# Side-chain substitutions in a minibinder against Veillonella ribulose-phosphate 3-epimerase

The chosen site on Veillonella ribulose-phosphate 3-epimerase mixes leucines and prolines with acidic, basic and neutral polar residues, spread over helices and loops. A binder has to cover the nonpolar groups without stranding their charged neighbors away from water. All structures and outcomes here are computed, and none has been confirmed by experiment.

Target sequence: MLESKISASLMCANLLTIEKDVRELEAAGVDYMHIDIMDGLFVPNIMLNNLFIEAVRSITKLPFDIHLMVMNPETKLDWFDIREGDFVSIHYESTSNVLGSLQLIEEKGAKAAVALSPATPIEILSYLLKNLSMVNIMAVNPGFAGRTMVPMTLQKLTDTRKFLDARGYHHISIEVDGNVSPENAPLMRQAGADMFVGGSSGLFCKDTSINTNVELFRKLIL

Starting binder sequence: GDDDKKRKRRKKLQNLYKQWFILARVFFEAYASGDKELAKVVYRLLVRVFRKIDKVAKDDDDDDDDEFDEVSREFLIIYALVKALEEEN

A model of the two together, with the target as the first chain:
């Protein structure tokens, strides 16, 4: 089983104190800064942008986990400060040129990934595997915060791990995004996830420090 | 049908028991290492999980649930340990 990684969802941080939150997350030992980009077309929300990416780059050396919830992402990759070591995920449902988009991400030196909305079957991965470093399994419909986990999420994680392993792709990470709470995370880990997007349900809790939450998460997803 | 609803409820209950035992292990490890803040955080999570278990288990017509009895006993132990932590200051 791949070593677990924590990806901290910065859209859930306090924007008024973003520098403080980013420094606390890094000091607590998260692995990635998770950046959600939303265009109002693929999802009914407009969120984060390249100015935000550049600002956070000035605070931390951690790699980014850039989640593009945008239509036709292949025409937009040059808009973002994408660096070697980053994950860049596109939604399968967002373009007719999924394979070409993954190849463009790899040409930038980043780790190409595909995100699957809850209803998208895992079998679409069959001809993408050689160009994938990670699969993001959405546990909620994209573009919404605070949603409950879609009922089949644990089974889909299990099916995805089995699908990849049966084809010899043990090295492809499975990321889970949406309602990744201390209650759900250990079940998601047992099901086969190895990257965990920590948001308002897990890392950014009103009454508990970021450091304590990261420590707890690390113990739950070993 | 009715069989499908019963199967879903049993699966939900099984997942809740898995959540309980994982969180309880983290609680006892934090307690044993003297990490009072983490132990109290996990205790609050255990309370939430127990309330869900109690609700789902009470909707089950089968009274023979050894896991519920074990979880209930373990919760009392955890409660006593947290009370002891609060008295130590």
């Amino acid at each position: 089983m791949l070593e677990s990684k924590i990806s901290a969802s910065l859209m859930c941080a306090n924007l008024l104190t973003i520098e403080k939150d980013v420094r606390e997350l890094e000091a607590a030992g998260v692995d990635y800064m998770h950046i959600d980009i939303m265009d109002g077309l693929f999802v009914p929300n407009i969120m984060l942008n390249n100015l935000f990416i550049e600002a956070v780059r000035s605070i931390t050396k951690l790699p980014f986990d850039i989640h593009l919830m945008v239509m036709n992402p292949e025409t937009k990759l040059d808009w973002f400060d994408i660096r070697e070591g980053d994950f860049v995920s596109i939604h399968y449902e967002s373009t007719s040129n999924v394979l070409g988009s993954l190849q463009l991400i790899e040409e930038k030196g980043a780790k190409a990934a595909v995100a699957l909305s809850p209803a998208t079957p895992i079998e679409i991965l069959s001809y993408l595997l050689k160009n994938l470093s990670m699969v993001n399994i959405m546990a909620v419909n994209p573009g919404f915060a605070g949603r409950t986990m879609v009922p089949m999420t644990l089974q889909k994680l299990t099916d995805t791990r089995k699908f990849l392993d049966a084809r010899g792709y043990h090295h492809i990470s499975i990321e889970v995004d949406g309602n990744v709470s201390p209650e759900n995370a250990p079940l998601m880990r047992q099901a086969g996830a190895d990257m965990f997007v920590g948001g308002s349900s897990g890392l950014f809790c009103k009454d508990t420090s970021i450091n304590t939450n990261v420590e707890l998460f690390r113990k739950l997803i070993l | 049908g009715d069989d499908d609803k019963k199967r879903k409820r049993r699966k939900k209950l099984q997942n809740l028991y898995k959540q309980w035992f994982i969180l309880a292990r983290v609680f006892f490890e934090a307690y044993a290492s003297g990490d009072k803040e983490l132990a109290k955080v996990v205790y609050r999570l255990l309370v939430r999980v127990f309330r869900k278990i109690d609700k789902v288990a009470k909707d089950d017509d089968d009274d023979d649930d050894d896991e519920f009895d074990e979880v209930s006993r373990e919760f009392l132990i955890i409660y006593a340990l947290v009370k002891a932590l609060e008295e130590e200051n």

The binder has 89 residues, so every higher residue number belongs to the target. Its helix 1 initially lies along target Glu183, Pro186, Leu187, Lys219 and Leu220, while helix 2 meets Pro182, Glu183, Thr212, Glu215, Leu216 and Lys219. Each mutant is built on, and compared with, the baseline, meaning the best design so far.

(1) The first mutant has leucine in place of Ala39 in helix 2 and valine in place of Ile78 in helix 3, and it comes out ahead in the prediction. Neither position holds a lasting contact with the target, before or after. Binder Val41 newly rests against target Thr208, so the effect may be indirect, through the seating of the helices. Both substitutions enter the baseline.

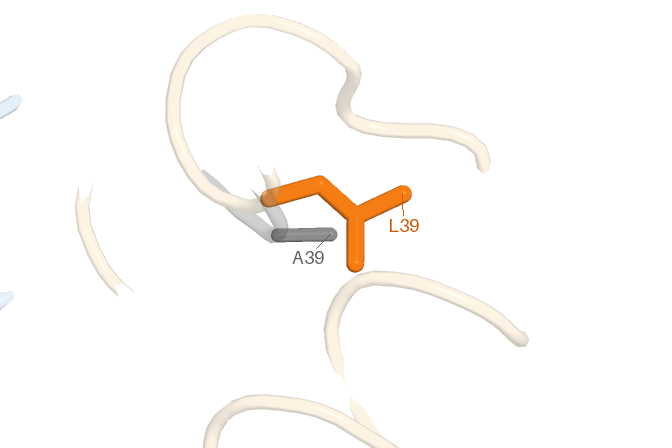
Leucine in place of Ala39, with the old side chain gray and the new one orange; target residues, blue in the close-ups, are too distant to appear here. Only one of the repeated predictions is pictured each time, with dashes for its possible hydrogen bonds; the text goes by what most predictions agree on, which may be fewer bonds.

(2) With asparagine in place of Asp35, leucine in place of Val56 and alanine in place of Glu87, the modelled interaction is essentially unchanged. Loop residue Asp35 sits near the similarly charged target Glu215, whereas the neutral amide hydrogen-bonds to it. This sensible pairing brings no net gain alongside the other substitutions, both off the interface. The baseline stands.

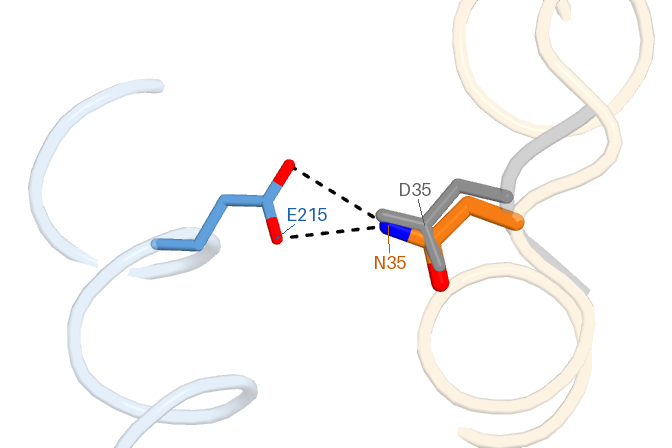
Asparagine in place of Asp35, with target Glu215.

(3) Arginine in place of Lys11, methionine in place of Leu45 and glutamine in place of Arg48 are together predicted to diminish binding sharply. In helix 2, Arg48 forms a salt bridge with target Glu183, which the shorter, uncharged glutamine only grazes. Met45 keeps the contact with Pro182 but trades Glu183 for Leu216, and position 11 stays clear of the target. Weaker engagement of Glu183 is a likely cause, and the mutant is dropped.

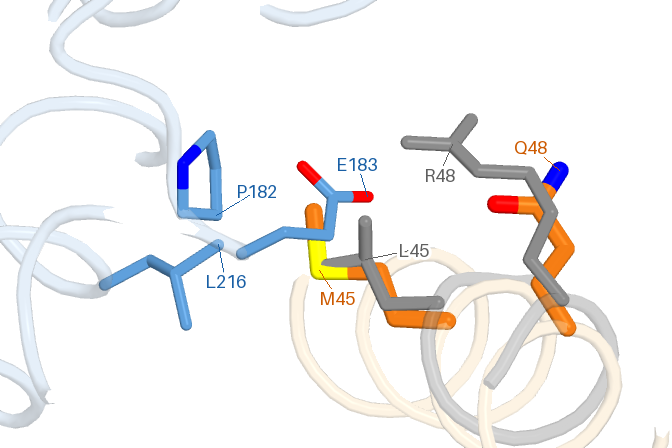
Methionine in place of Leu45 and glutamine in place of Arg48, with target Pro182, Glu183 and Leu216.

(4) This mutant carries glutamate in place of Lys11, arginine in place of Val26 and methionine in place of Leu38. It falls far behind in the prediction and is discarded. In the baseline, Val26 leans on target Lys219, and Leu38 nestles among Thr212, Glu215, Leu216 and Lys219. The mutant cannot be placed reliably on the target, so its contacts are unknown, although an arginine beside Lys219 could be repelled.

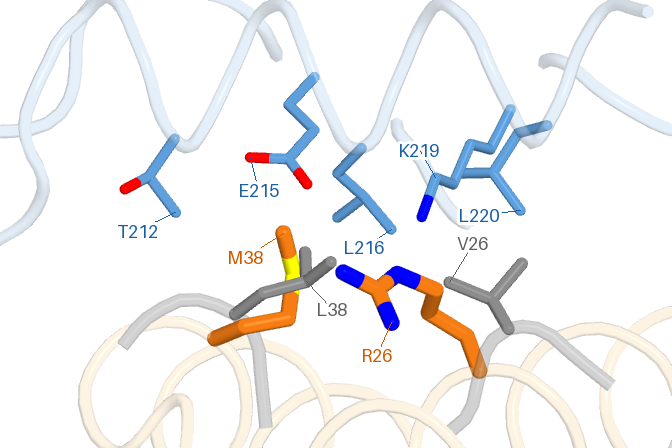
Methionine in place of Leu38 and arginine in place of Val26, with target Thr212, Glu215, Leu216 and Lys219.

(5) Given serine in place of Leu23 and leucine in place of Glu37, the modelled interface deteriorates. Glu37, in helix 2, hydrogen-bonds to target Thr212 and the backbone of Ser209; a leucine side chain cannot, and it merely brushes Thr212. Position 23 is marginal to Leu220 in both designs. Binder Glu29 also loses its salt bridge with Lys219, and added packing by Val41 and Val42 apparently fails to offset the polar losses. Neither substitution is kept.

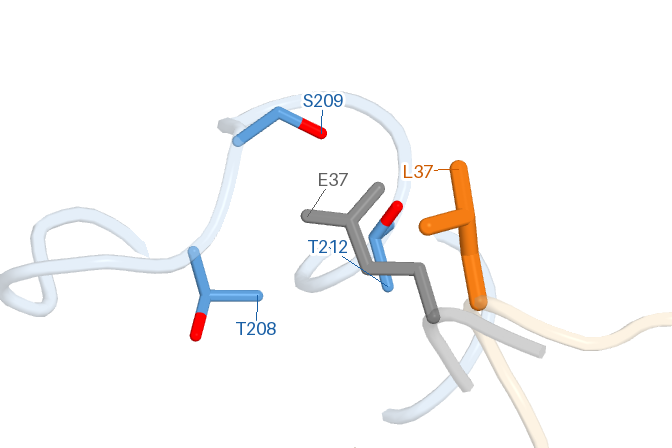
Leucine in place of Glu37, with target Thr208, Ser209 and Thr212.

(6) Valine in place of Lys18, leucine in place of Val41 and histidine in place of Leu45 are jointly predicted to boost binding. Val18 retains the contact with target Leu187. The longer Leu41 reaches beyond Thr208 to Thr212, Asn213 and Leu216, while His45 preserves the packing against Pro182 and Glu183 and adds a hydrogen bond to Glu183. Binder Glu37 and Val42 also pick up Thr208 and Leu216, respectively. The credit cannot be divided, and all three substitutions join the baseline.

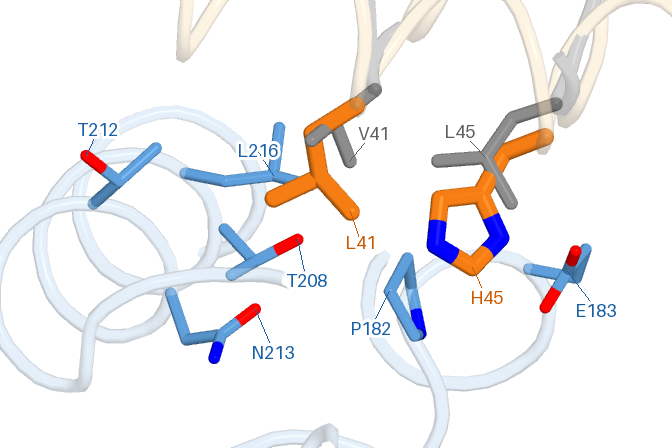
Leucine in place of Val41 and histidine in place of Leu45, with target Pro182, Glu183, Thr208, Thr212, Asn213 and Leu216.

(7) With methionine in place of Gln19, valine in place of Phe27 and lysine in place of Leu41, the modelled interaction gets much weaker. Met19, in helix 1, still touches target Glu183 and Leu187 but lacks the amide that bonds to the Glu183 backbone. Lys41 pairs with Asp207 while abandoning Thr212, Asn213 and Leu216. Position 27 is outside the interface, though shrinking it could disturb the binder's own packing. Despite new salt bridges, including one from binder Lys52 to Glu183, the baseline is retained.

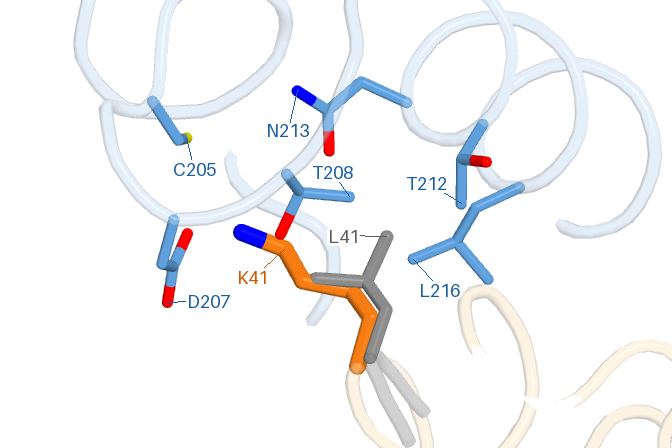
Lysine in place of Leu41, with target Asp207, Thr208, Thr212, Asn213 and Leu216.

(8) A mutant with valine in place of Ile22, glutamine in place of Arg48 and alanine in place of Val49 comes out far behind in the prediction. Val22 keeps target Pro186 and adds Leu220. However, Gln48 again forfeits the salt bridge to Glu183, Ala49 loses the valine's contact with that residue, and binder Glu37 releases Thr208 and Ser209. The parallel with mutant 3 points to Arg48 without isolating it. Nothing is carried forward.

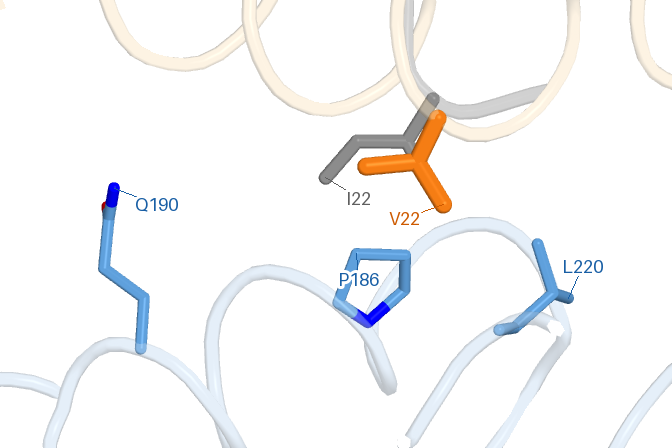
Valine in place of Ile22, with target Pro186, Gln190 and Leu220.

(9) Alanine in place of Leu41, glutamate in place of Asp54 and isoleucine in place of Leu85 leave predicted binding about level. Ala41 only skims target Thr208, Thr212 and Leu216, and the other two positions lie off the interface. The leucine's broad packing therefore seems dispensable, which suggests that lost bulk alone does not explain mutant 7. Leu41 stays in the baseline.

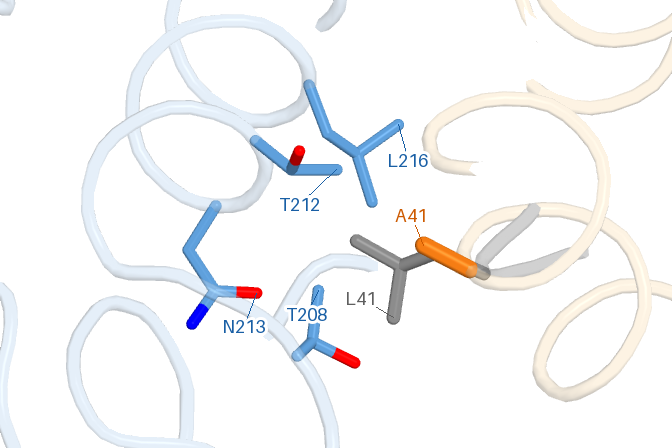
Alanine in place of Leu41, with target Thr208, Thr212, Asn213 and Leu216.

(10) Combining glutamate in place of Val18, tryptophan in place of Leu23 and tyrosine in place of Arg48 makes the modelled interface deteriorate severely. The original residues meet target Leu187, Leu220 and Glu183, respectively, but the mutant has no dependable bound arrangement to inspect. A charge beside a leucine, crowding by the indole and removal of the salt bridge are all possible causes. The mutant is set aside.

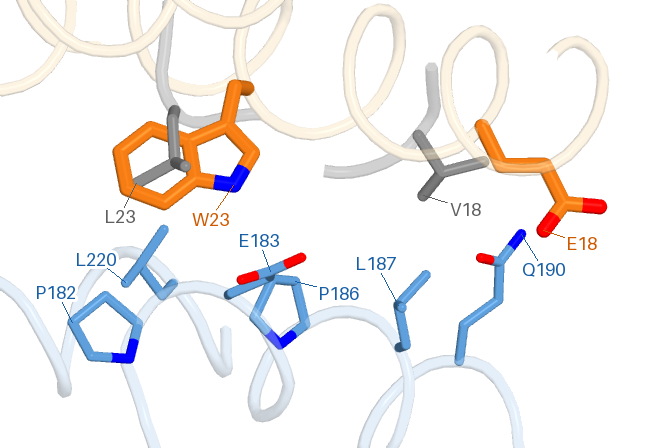
Tryptophan in place of Leu23 and glutamate in place of Val18, with target Pro186, Leu187 and Leu220.

(11) Helix 2 receives methionine in place of Glu37, tyrosine in place of Leu38 and alanine in place of Val42, and the modelled interaction weakens greatly. Methionine gives up the hydrogen bonds to target Ser209 and Thr212, Tyr38 keeps Glu215, Leu216 and Lys219 but loses Thr212, and Ala42 falls short of Leu216. A new salt bridge from binder Arg44 to Asp207 does not rescue the design. A looser hold around Thr212 may be responsible, and the baseline remains.

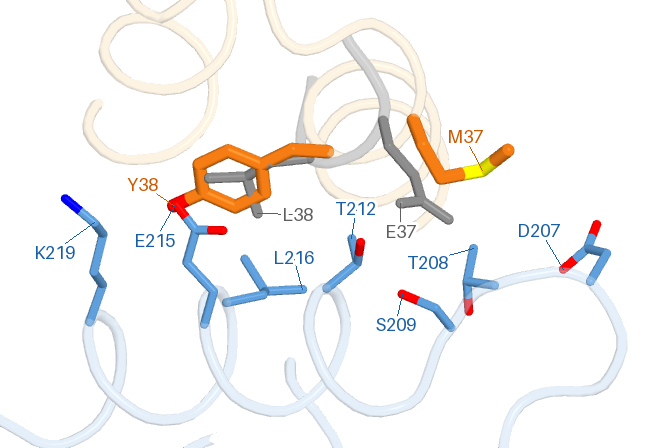
Tyrosine in place of Leu38 and methionine in place of Glu37, with target Ser209, Thr212, Glu215, Leu216 and Lys219.

(12) With serine in place of Ile22, asparagine in place of Asp35 and glutamate in place of Asp54, the modelled interface improves. Ser22 still touches target Pro186, Asn35 replaces a like-charge encounter with a hydrogen bond to Glu215, and Glu54 makes no lasting contact. Elsewhere, binder Arg25 bonds to the Lys219 backbone, Val26 reaches Leu220 and Lys52 pairs with Glu183. Asn35 and Glu54 each appeared in a neutral mutant, so the small serine may be letting helix 1 settle closer, although it is not tested alone. All three pass into the baseline.

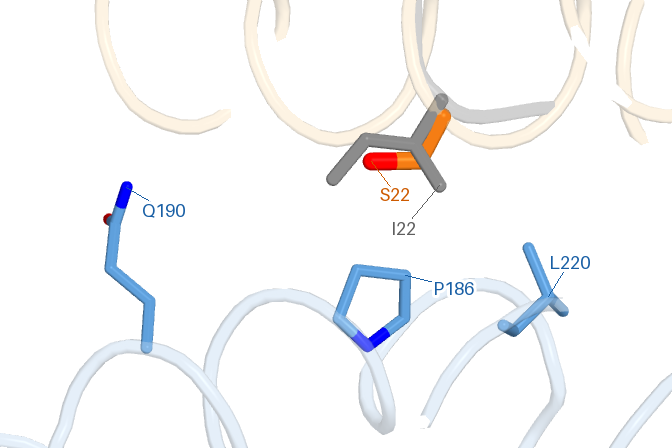
Serine in place of Ile22, with target Pro186, Gln190 and Leu220.

(13) Valine in place of Asn15, tyrosine in place of Gln19 and asparagine in place of His45 put this mutant behind in the prediction. Val15 maintains contact with target Leu187, but Tyr19 shifts from Leu187 to Pro182 and loses the bond to the Glu183 backbone. Asn45 withdraws from Pro182 and Glu183, and binder Leu23 and Val26 both leave Leu220. The hydrogen bonds lost at Glu183 plausibly contribute, and the substitutions are not adopted.

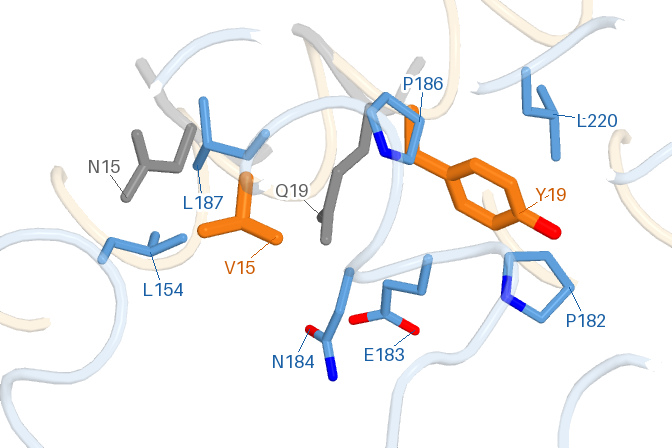
Tyrosine in place of Gln19 and valine in place of Asn15, with target Pro182, Glu183 and Leu187.

(14) The modelled interaction gets weaker with valine in place of Leu23, glutamine in place of Asn35 and glutamine in place of Arg44. Gln35 preserves the hydrogen bond to target Glu215, so suspicion falls on the others: the shorter Val23 hardly reaches Leu220, and Gln44 loses the arginine's hydrogen bond to Thr208. The salt bridge from binder Lys52 to Glu183 also disappears. The baseline holds.

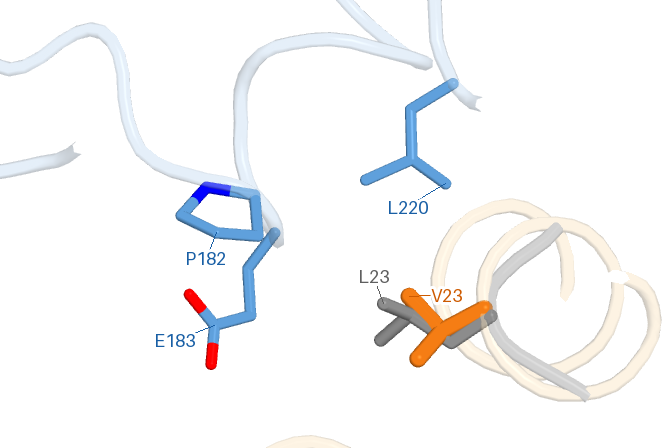
Valine in place of Leu23, with target Pro182, Glu183 and Leu220.

(15) Leucine in place of Lys5 and glutamate in place of Ser33, both in helix 1, have no clear effect on predicted binding. Neither original residue engages the target, nor does Leu5. Glu33 forms a salt bridge with target Lys219 but also approaches the negative Glu215, so attraction and repulsion may cancel. Neither is retained.

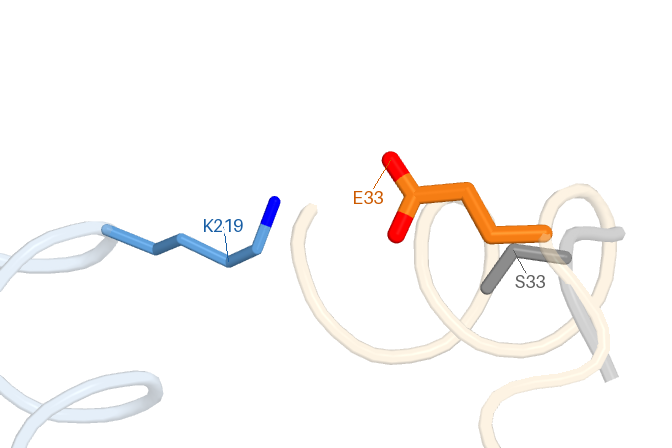
Glutamate in place of Ser33, with target Lys219.

(16) With aspartate in place of Lys12, glutamate in place of Ser33 and isoleucine in place of Val82, the mutant ties with the baseline in the prediction. Glu33 again sits between target Lys219 and Glu215, and the other positions make no lasting contact. Binder Lys52 loses its salt bridge to Glu183 at no evident cost, suggesting a secondary role. The baseline is unaltered.

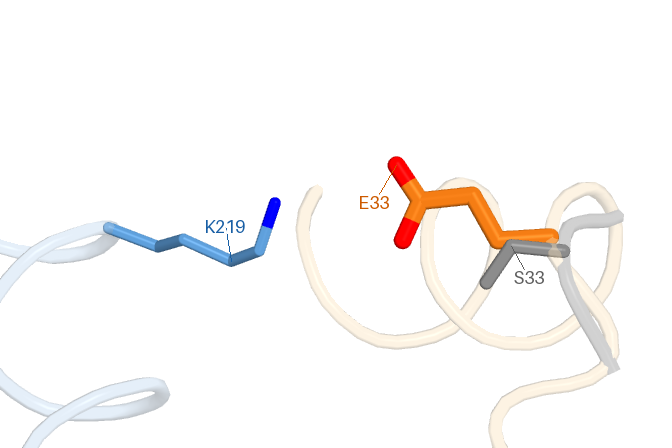
Glutamate in place of Ser33, shown against target Lys219.

(17) Glutamate in place of Ser33, paired with alanine in place of Val42, leaves the modelled interface about as favorable as before. Here Glu33 scarcely meets target Lys219, Ala42 loses Leu216, and binder Glu37 sheds its hydrogen bonds to Ser209 and Thr212. The contacts do not explain this tolerance, which cautions against blaming mutants 5 and 11 on those bonds alone. The pair is not kept.

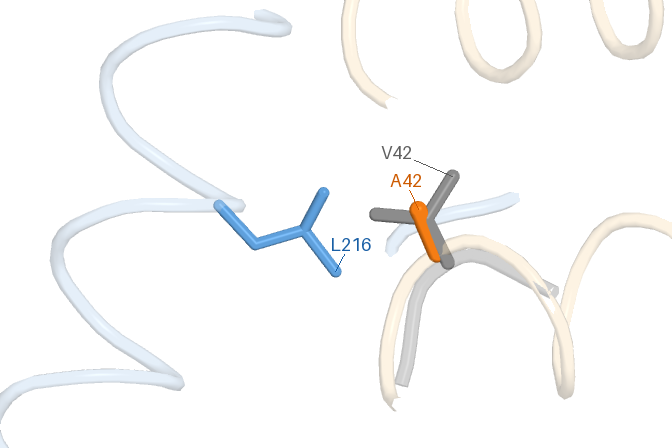
Alanine in place of Val42, with target Leu216.

(18) Asparagine in place of Gln19, glycine in place of Ser22 and glutamate in place of Asn35 are predicted to diminish binding. Asn19 bonds to the backbone of target Pro182 and Glu183 but no longer covers Leu187. Gly22 loses Pro186 and may make the helix less stable, while Glu35 puts a negative charge back beside Glu215. Binder Val26 also slips off Leu220. Any of these could contribute, and the baseline is kept.

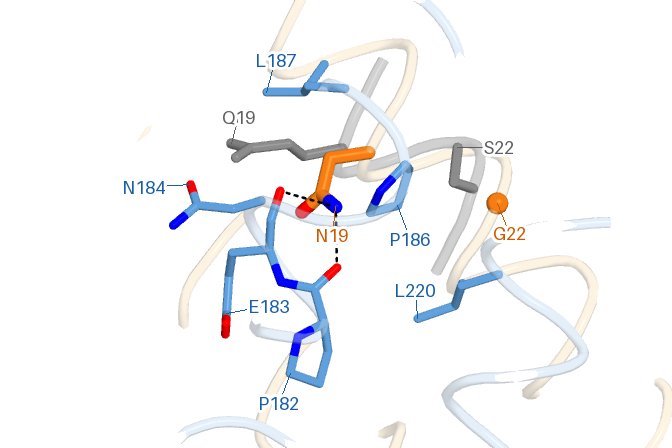
Asparagine in place of Gln19 and glycine in place of Ser22, with target Pro182, Glu183, Pro186 and Leu187.

The best design overall is mutant 12, which carries Val18, Ser22, Asn35, Leu39, Leu41, His45, Glu54 and Val78. It comes out far ahead of the starting binder in the prediction, and its interface is modelled with confidence.

Final binder sequence: GDDDKKRKRRKKLQNLYVQWFSLARVFFEAYASGNKELLKLVYRHLVRVFRKIEKVAKDDDDDDDDEFDEVSREFLIVYALVKALEEEN

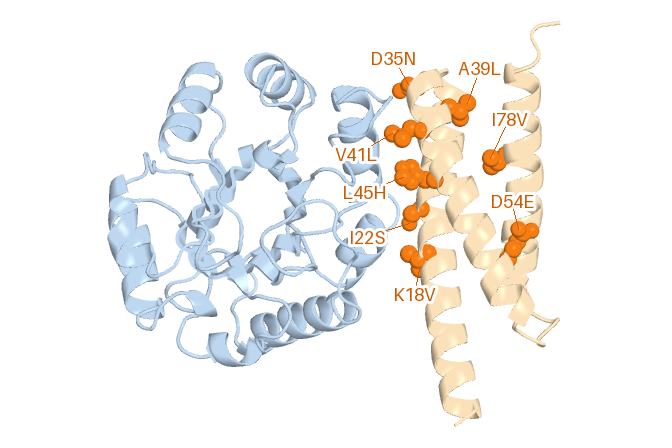
The final complex, with the target pale blue, the binder pale orange and side chains that differ from the start as orange spheres.

Although no substitution is tested singly, the predictions most consistently favor a binder that surrounds target Glu183. Arginine at binder position 48 supplies a salt bridge, histidine at 45 combines packing with a hydrogen bond, and glutamine at 19 bonds to the backbone while covering Leu187. Every mutant that replaces Arg48 falls far behind, and every one that replaces Gln19 also loses ground.

Around target Leu216, Leu220 and the aliphatic stem of Lys219, the predictions favor moderately sized nonpolar side chains: leucine at binder positions 23 and 38 and valine at 26. Positions 41 and 42 appear to tolerate alanine. The favored design also places a small serine at 22 against Pro186, a neutral amide at 35 beside Glu215, and glutamate at 37 near Ser209 and Thr212, though that glutamate's hydrogen bonds do not always matter.

The predictions disfavor mutants with aromatic side chains at binder positions 19, 23, 38 or 48, positive charges at 26 or 41, nonpolar residues at 37, glycine at 22 or glutamate at 35. An extra salt bridge at the edge of the site, such as one from position 33 to target Lys219, brings no predicted gain.